# Side-chain swaps in a minibinder against a FAS1-like dehydratase domain-containing protein

The target, a FAS1-like dehydratase domain-containing protein, was represented by this sequence: MAQAQAFETDFWKDENLRKVWDEIVPGEPRKTIPYLLTKEAIALLCKAVGETNPLYLDEAYAKTTPWGGIIAPPSIHILLMFACTEADDWMRSPGTVNAGQSWSYNKPARPGDTITLQARALDKFIKRERLFVVHDNVFFNQHGDVICSGRGQTIRPM

The starting minibinder had 63 residues: MIKIIFKYPDGTELILELTEREYKLIKQLAILIVSEEDPEFAEKQRKTNPRFEEYIEEVKKVV

Backbone model:
Amino acid sequence: MAQAQAFETDFWKDENLRKVWDEIVPGEPRKTIPYLLTKEAIALLCKAVGETNPLYLDEAYAKTTPWGGIIAPPSIHILLMFACTEADDWMRSPGTVNAGQSWSYNKPARPGDTITLQARALDKFIKRERLFVVHDNVFFNQHGDVICSGRGQTIRPM
Amino acid sequence: MIKIIFKYPDGTELILELTEREYKLIKQLAILIVSEEDPEFAEKQRKTNPRFEEYIEEVKKVV
């Protein structure tokens, strides 16, 4: 319990948290990092969550499908969210939890795609001693095609 | 359980259910992958995430 309490931060005393919070400007695109998606990353994701569908893992099988090759599973957006953001992005602040998300899916991500993220906060606010950020996110492949877009909310105690 | 609803252009929906642990593992995996390719990212993560080494060790045990 004492060690867990040592990881809980006080917003007013944590310079990094204050800086990251202050740098969130609602309506303004956040700085993000392009990420080269690989077959190996997809396989690791599948292993981590127990996904075994050969569409995501077996090139020979996937080529026989209408997709014509391996595609990433729908959950890939979670990996991409954390792979495409800077090391000190707000979403990584200690104690931050996912408070819900809704996504529209347009096209799968594939091995070899360079994924870019357009991310912005729609709002940030403090309520009942919790820090809230409402996120808007769109993922693109190297051709500018939308892979998926979504809105979510993260909350962190102060 | 985390439920994520994906809405496709034709109006169909896919519901993805993840345990909190599965969601966390995906987050940790992204950190591992990027940290192995970018030492500057890893160094920043060590400074801003007190559980960085724990995260790396945890996901390595699964993958």

The binder's first strand paired with a target strand at W103 and Y105. Its first helix lay across a hydrophobic surface formed by target L45, V49, I78, L79, F82 and A83. Its second helix reached the target loop around A87, and its C-terminus sat beside target L44 and A48.

All structures and binding outcomes here came from computation, not measurement. Each trial made one swap in the reference, the best design so far, which was initially the starting design.

## The C-terminus

Trial 1 swapped V to W at position 63, and predicted binding was greatly reduced. This valine, the binder's last residue, had rested against target L44 and A48, with its backbone hydrogen-bonded to target K47. The variant could not be placed confidently on the target, perhaps because tryptophan was too bulky.

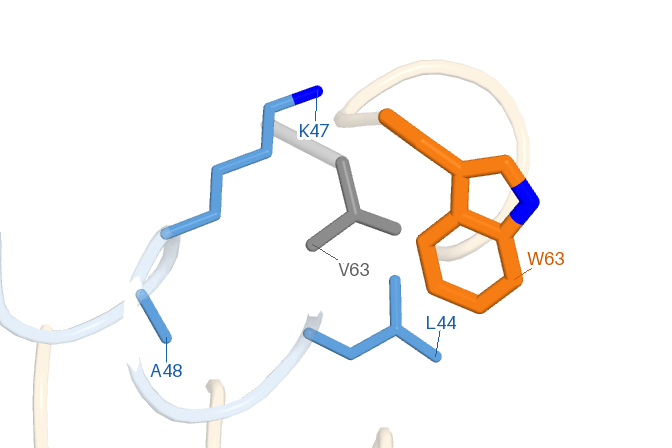
V to W at position 63 beside target L44, K47 and A48, with the old side chain gray, the new one orange and target residues blue. Only one of the repeated predictions is pictured each time, with dashes for its possible hydrogen bonds; the text goes by what most predictions agree on, which may be fewer bonds.

In trial 2, V to Q at position 63 was predicted to be strongly deleterious. Again no reliable complex emerged. Glutamine is smaller than tryptophan, but its polar amide was probably a poor substitute for valine against target L44 and A48.

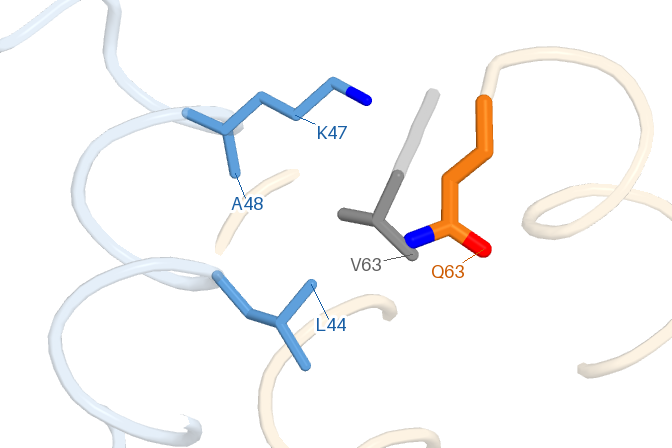
V to Q at position 63, with target L44, K47 and A48.

## The first helix and the hydrophobic surface

Trial 3, E to L at position 22, was predicted to be neutral. Both side chains touched target V49, suggesting that this contact did not depend on charge. The binder's first strand added contacts with target I78, N98 and Q101, but the reference stayed as it was.

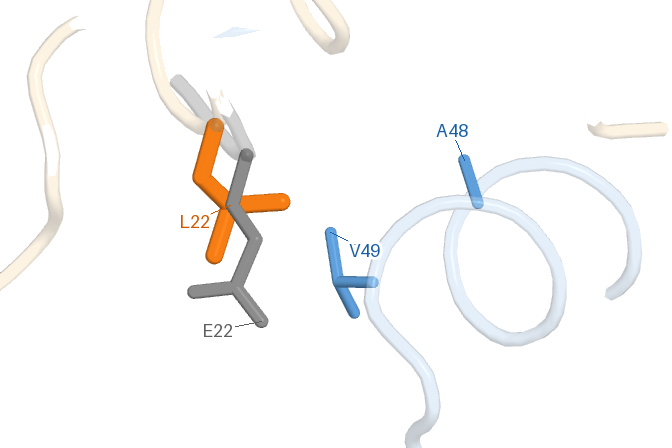
E to L at position 22, with target A48 and V49.

Swapping A to Y at position 30 in trial 4 gave a much poorer predicted binder. Alanine's methyl group had nestled among target L79, F82 and A83. The tyrosine variant had no dependable binding geometry, plausibly because the ring lacked room where the helix approached so closely.

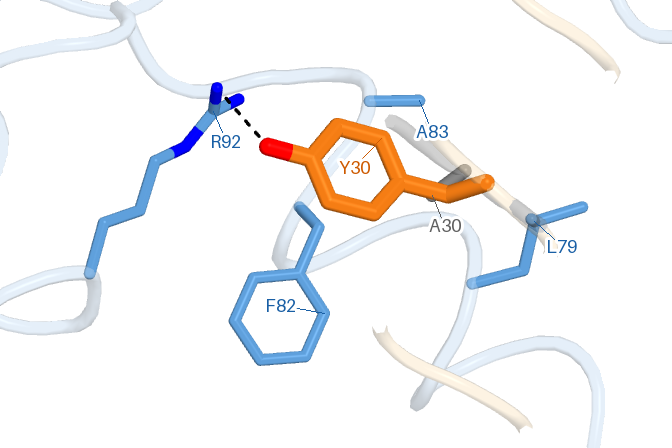
A to Y at position 30, with target L79, F82, A83 and R92.

In trial 5, I to L at position 26 was predicted to impair binding severely. Isoleucine had touched target L45, V49, I78 and L79, whereas leucine kept only V49 and I78. Binder L29 also lost target L79. The two side chains are isomers, so the fit seemed to depend on isoleucine's branch lying close to the backbone.

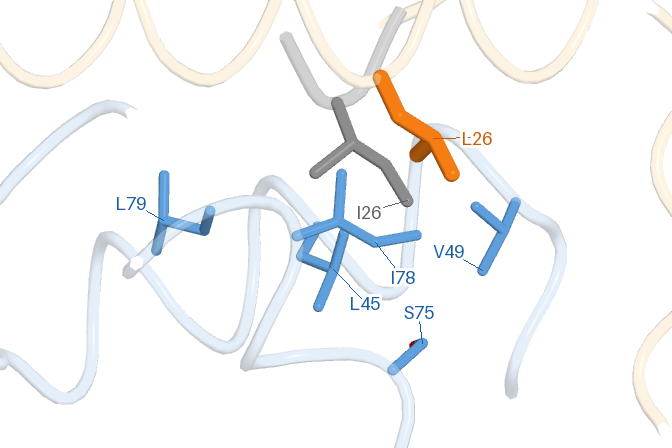
I to L at position 26, among target L45, V49, I78 and L79.

Trial 6 changed K to G at position 27, and predicted binding was sharply reduced. Lysine had lain against target F82, which glycine hardly reached. The swap removed a hydrocarbon chain suited to covering an aromatic ring, and glycine's flexibility may also have destabilized the helix.

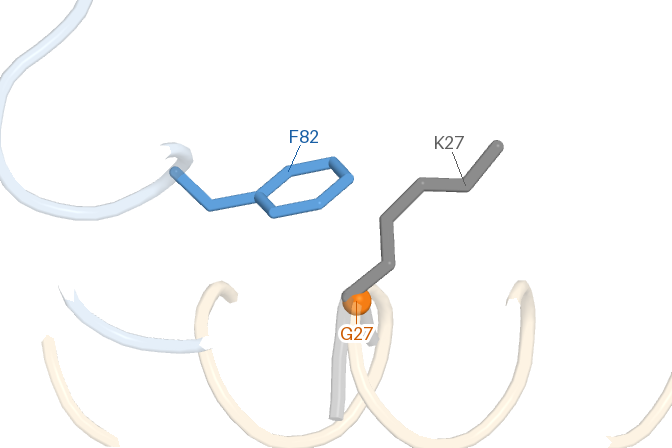
K to G at position 27, beside target F82.

## The second helix and the C-terminal end

Trial 7, F to N at position 41, was predicted to be deleterious. In the second helix, phenylalanine had packed against target A87 and R92, while asparagine only grazed the target's I33. Binder K44 gained a salt bridge to target E86, and binder Q45 moved its hydrogen bond from target A87 to R92, but these apparently did not make up for the ring.

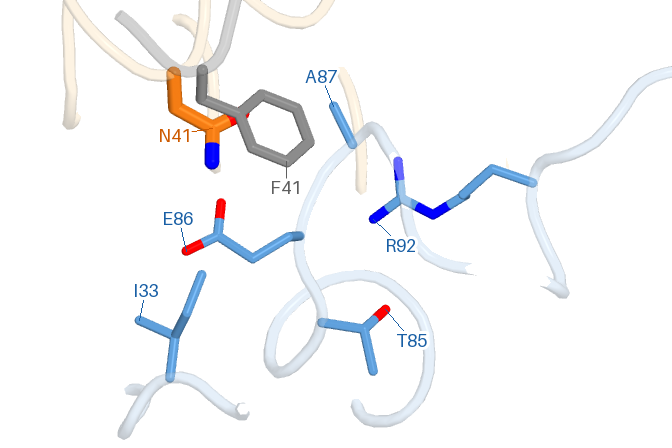
F to N at position 41, with target I33, E86, A87 and R92.

In trial 8, V to E at position 63 produced a far poorer predicted binder. No trustworthy placement was found, so new contacts could not be read. A carboxylate was probably ill suited to the nonpolar patch at target L44 and A48 that valine had covered, even with target K47 nearby.

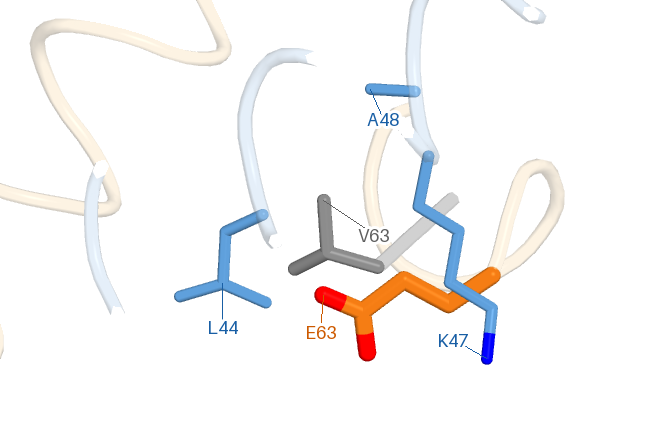
V to E at position 63, with target L44, K47 and A48.

Trial 9 swapped V to E at position 62, and predicted binding was reduced. This valine in the third helix had touched target A48, whereas glutamate found no lasting partner. Losing that nonpolar contact may have contributed, as may the loss of packing between binder F41 and target R92.

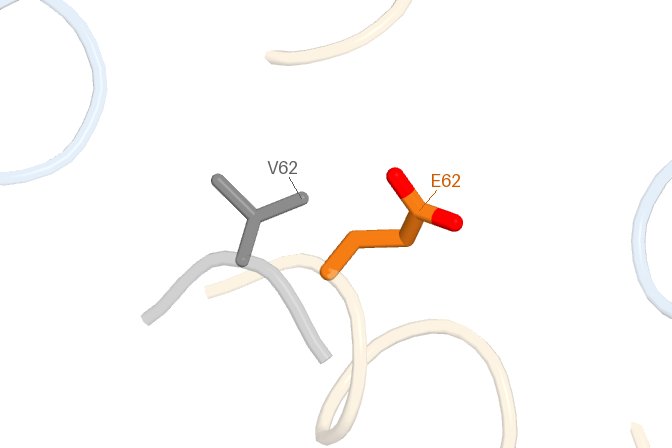
V to E at position 62, with the old binder laid onto the new pose.

## The first helix and the paired strand

Trial 10, I to L at position 33, gave a better predicted binder. In the first helix, isoleucine had contacted target Y35, A41 and L44, while leucine kept only A41. However, binder V34 now reached target Y35, and binder I4 reached target I78. Leucine's greater preference for helices may have helped, since its own contacts did not explain the gain. This variant became the reference.

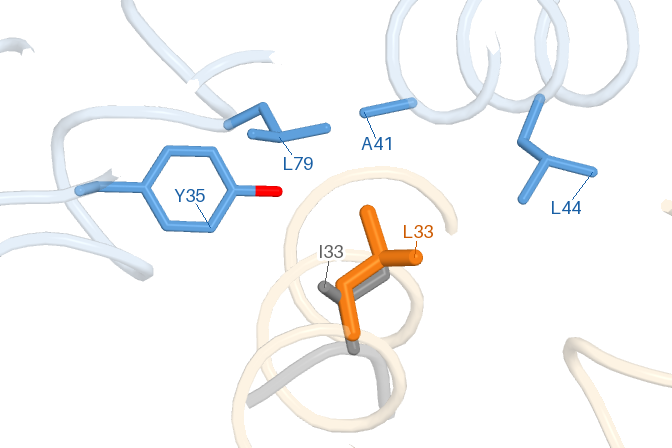
I to L at position 33, with target Y35, A41, L44 and L79.

In trial 11, I to P at position 5 was predicted to improve binding. In the reference, isoleucine had formed backbone hydrogen bonds with target Q101 and W103. Proline, which has no amide hydrogen to donate, kept only the W103 bond and packed against target S102, while binder Y23 gained a hydrogen bond to target Q101. Proline often disrupts strands, but here its ring may have held a suitable backbone shape. The new reference carried both P5 and L33.

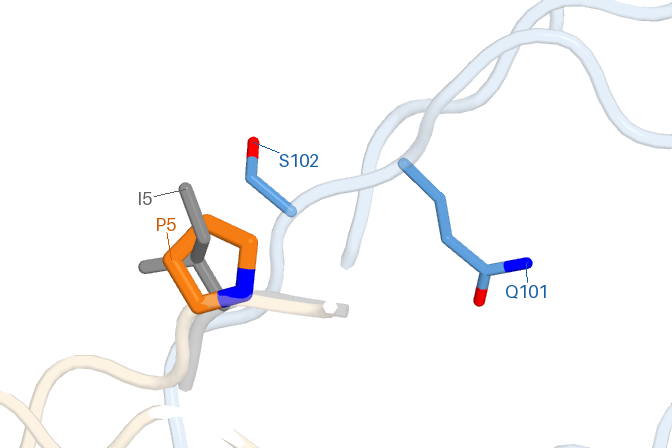
I to P at position 5, beside target Q101 and S102.

Trial 12 swapped A to L at position 30, which was predicted to be highly deleterious. Leucine kept alanine's contacts with target L79, F82 and A83 and added F7. Yet binder L29 lost target L79, and binder V34 lost target Y35 and A83, as though the larger side chain had propped the helix away from the surface.

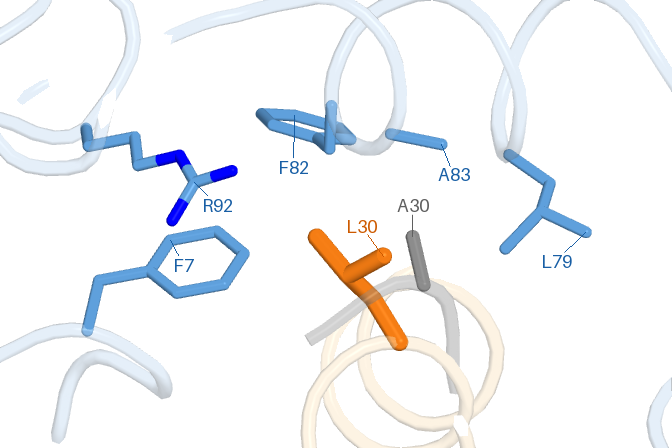
A to L at position 30, with target F7, L79, F82 and A83.

With V to I at position 34 in trial 13, predicted binding was essentially unchanged. Both residues touched target Y35 and A83, so the extra carbon found no new partner. The swap was not kept.

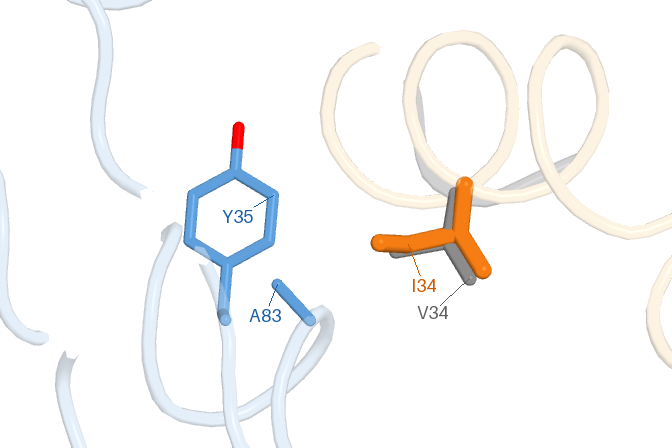
V to I at position 34, with target Y35 and A83.

## The C-terminal patch

Trial 14 tried V to W at position 63 on the updated reference, and it was predicted to impair binding greatly. This time the contacts could be read: tryptophan touched target L44 but lost valine's contact with A48 and the backbone hydrogen bond to K47. Together with the glutamine and glutamate variants, this suggested a need for a side chain both compact and nonpolar.

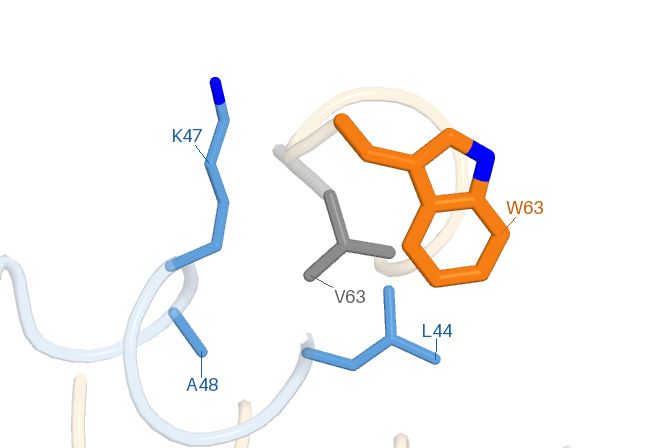
V to W at position 63, with target L44, K47 and A48.

## The strand edge and the first two helices

In trial 15, I to Y at position 4 made a poorer predicted binder. Tyrosine retained this strand position's contacts with target H77 and Q101 and added I78. Binder Y23 gained target F82 but lost its hydrogen bond to target Q101, so the new ring may have disturbed a neighbor sharing the same surface.

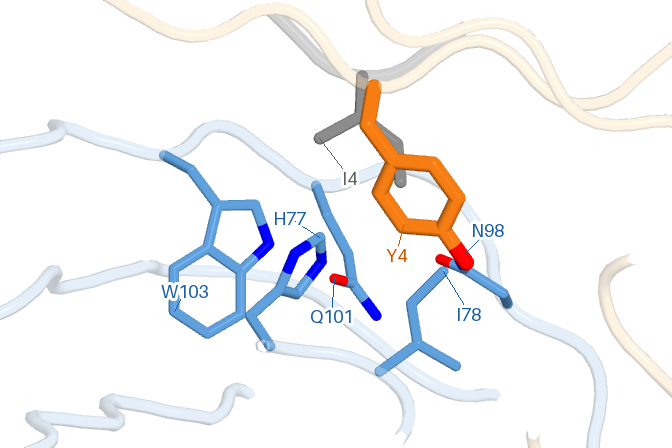
I to Y at position 4, with target H77, I78, Q101 and W103.

Trial 16 changed A to F at position 30, and predicted binding was heavily reduced. The ring reached target F7 and R92 and kept F82 and A83, but lost L79. Binder L29 and L33 lost target L79 and A41, respectively. As with tyrosine and leucine, extra bulk seemed to prevent the first helix from seating closely.

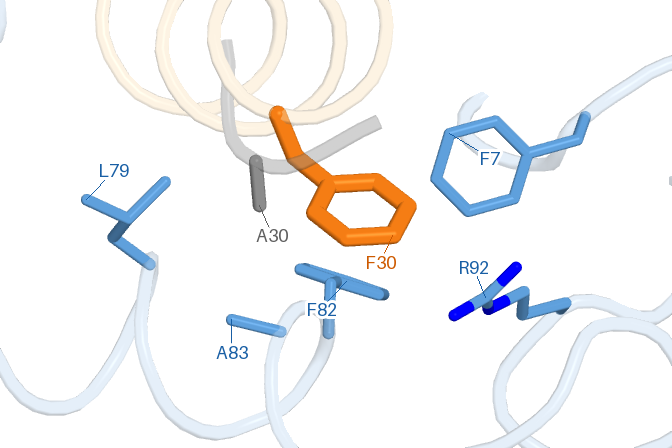
A to F at position 30, with target F7, L79, F82, A83 and R92.

Trial 17, F to I at position 6, was predicted to be beneficial. In the reference, phenylalanine had touched target H77 and W103, whereas isoleucine lay against target Y105. Binder P9 and L18 gained contacts with target N106 and V49, respectively. Isoleucine's branched shape favors strands and may have helped this one settle. The swap joined P5 and L33 in the reference.

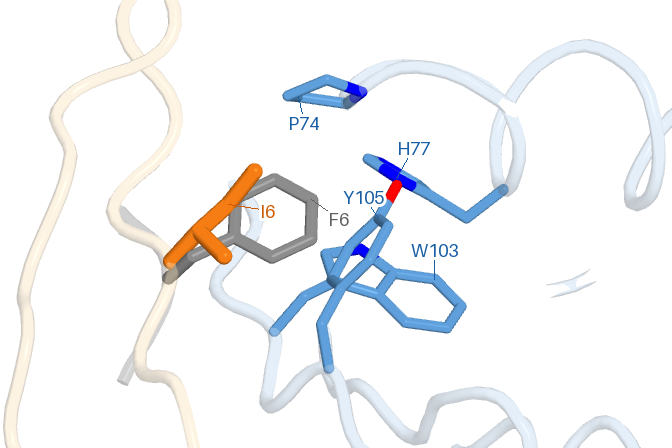
F to I at position 6, with target P74, H77, W103 and Y105.

In trial 18, F to W at position 41 was predicted to be neutral. Tryptophan preserved the packing against target A87 and R92, added E86 and hydrogen-bonded to the backbone of target T85. Binder Q45 lost its hydrogen bond to the backbone of target A87, possibly offsetting those gains. The reference kept phenylalanine.

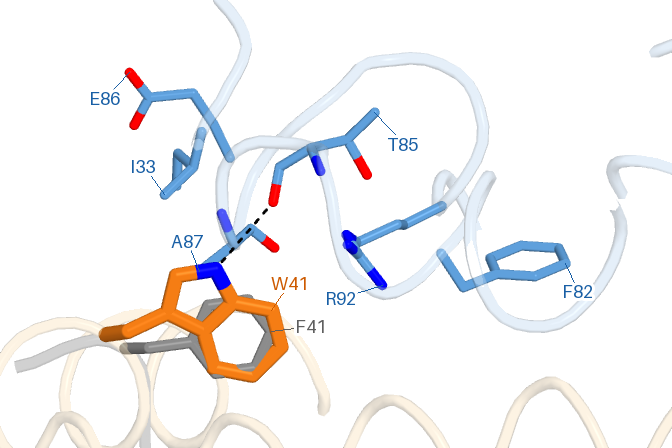
F to W at position 41, with target T85, E86, A87 and R92.

## The whole interface

The best design combined I to P at position 5, F to I at position 6 and I to L at position 33, and was a far better predicted binder than the start.

Its sequence was: MIKIPIKYPDGTELILELTEREYKLIKQLAILLVSEEDPEFAEKQRKTNPRFEEYIEEVKKVV

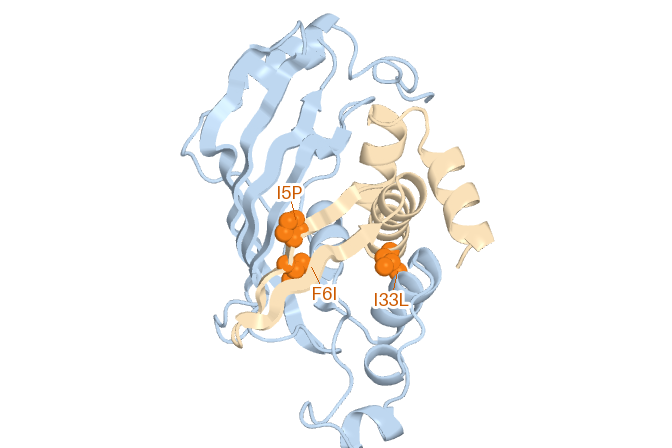
The final complex, with the target pale blue, the binder pale orange and side chains that differ from the start as orange spheres.

On this target's hydrophobic surface, the predictions favored a closely seated binder helix: isoleucine at position 26, a small alanine at 30, leucine at 33 and a side chain at 27 long enough to cover target F82. Along the target strand, they favored backbone pairing with isoleucine at binder position 4, proline at 5 and isoleucine at 6. An aromatic ring at position 41 suited target A87 and R92, and compact, nonpolar valines at 62 and 63 suited the region around target A48. Positions 22 and 34 each tolerated the one alternative tried.

The predictions argued against bulk at binder positions 4, 30 and 63, leucine at 26, glycine at 27, a small polar residue at 41, and polar or acidic replacements at the C-terminus. Overall, they favored side chains that fitted the available space over larger ones that reached more of the target.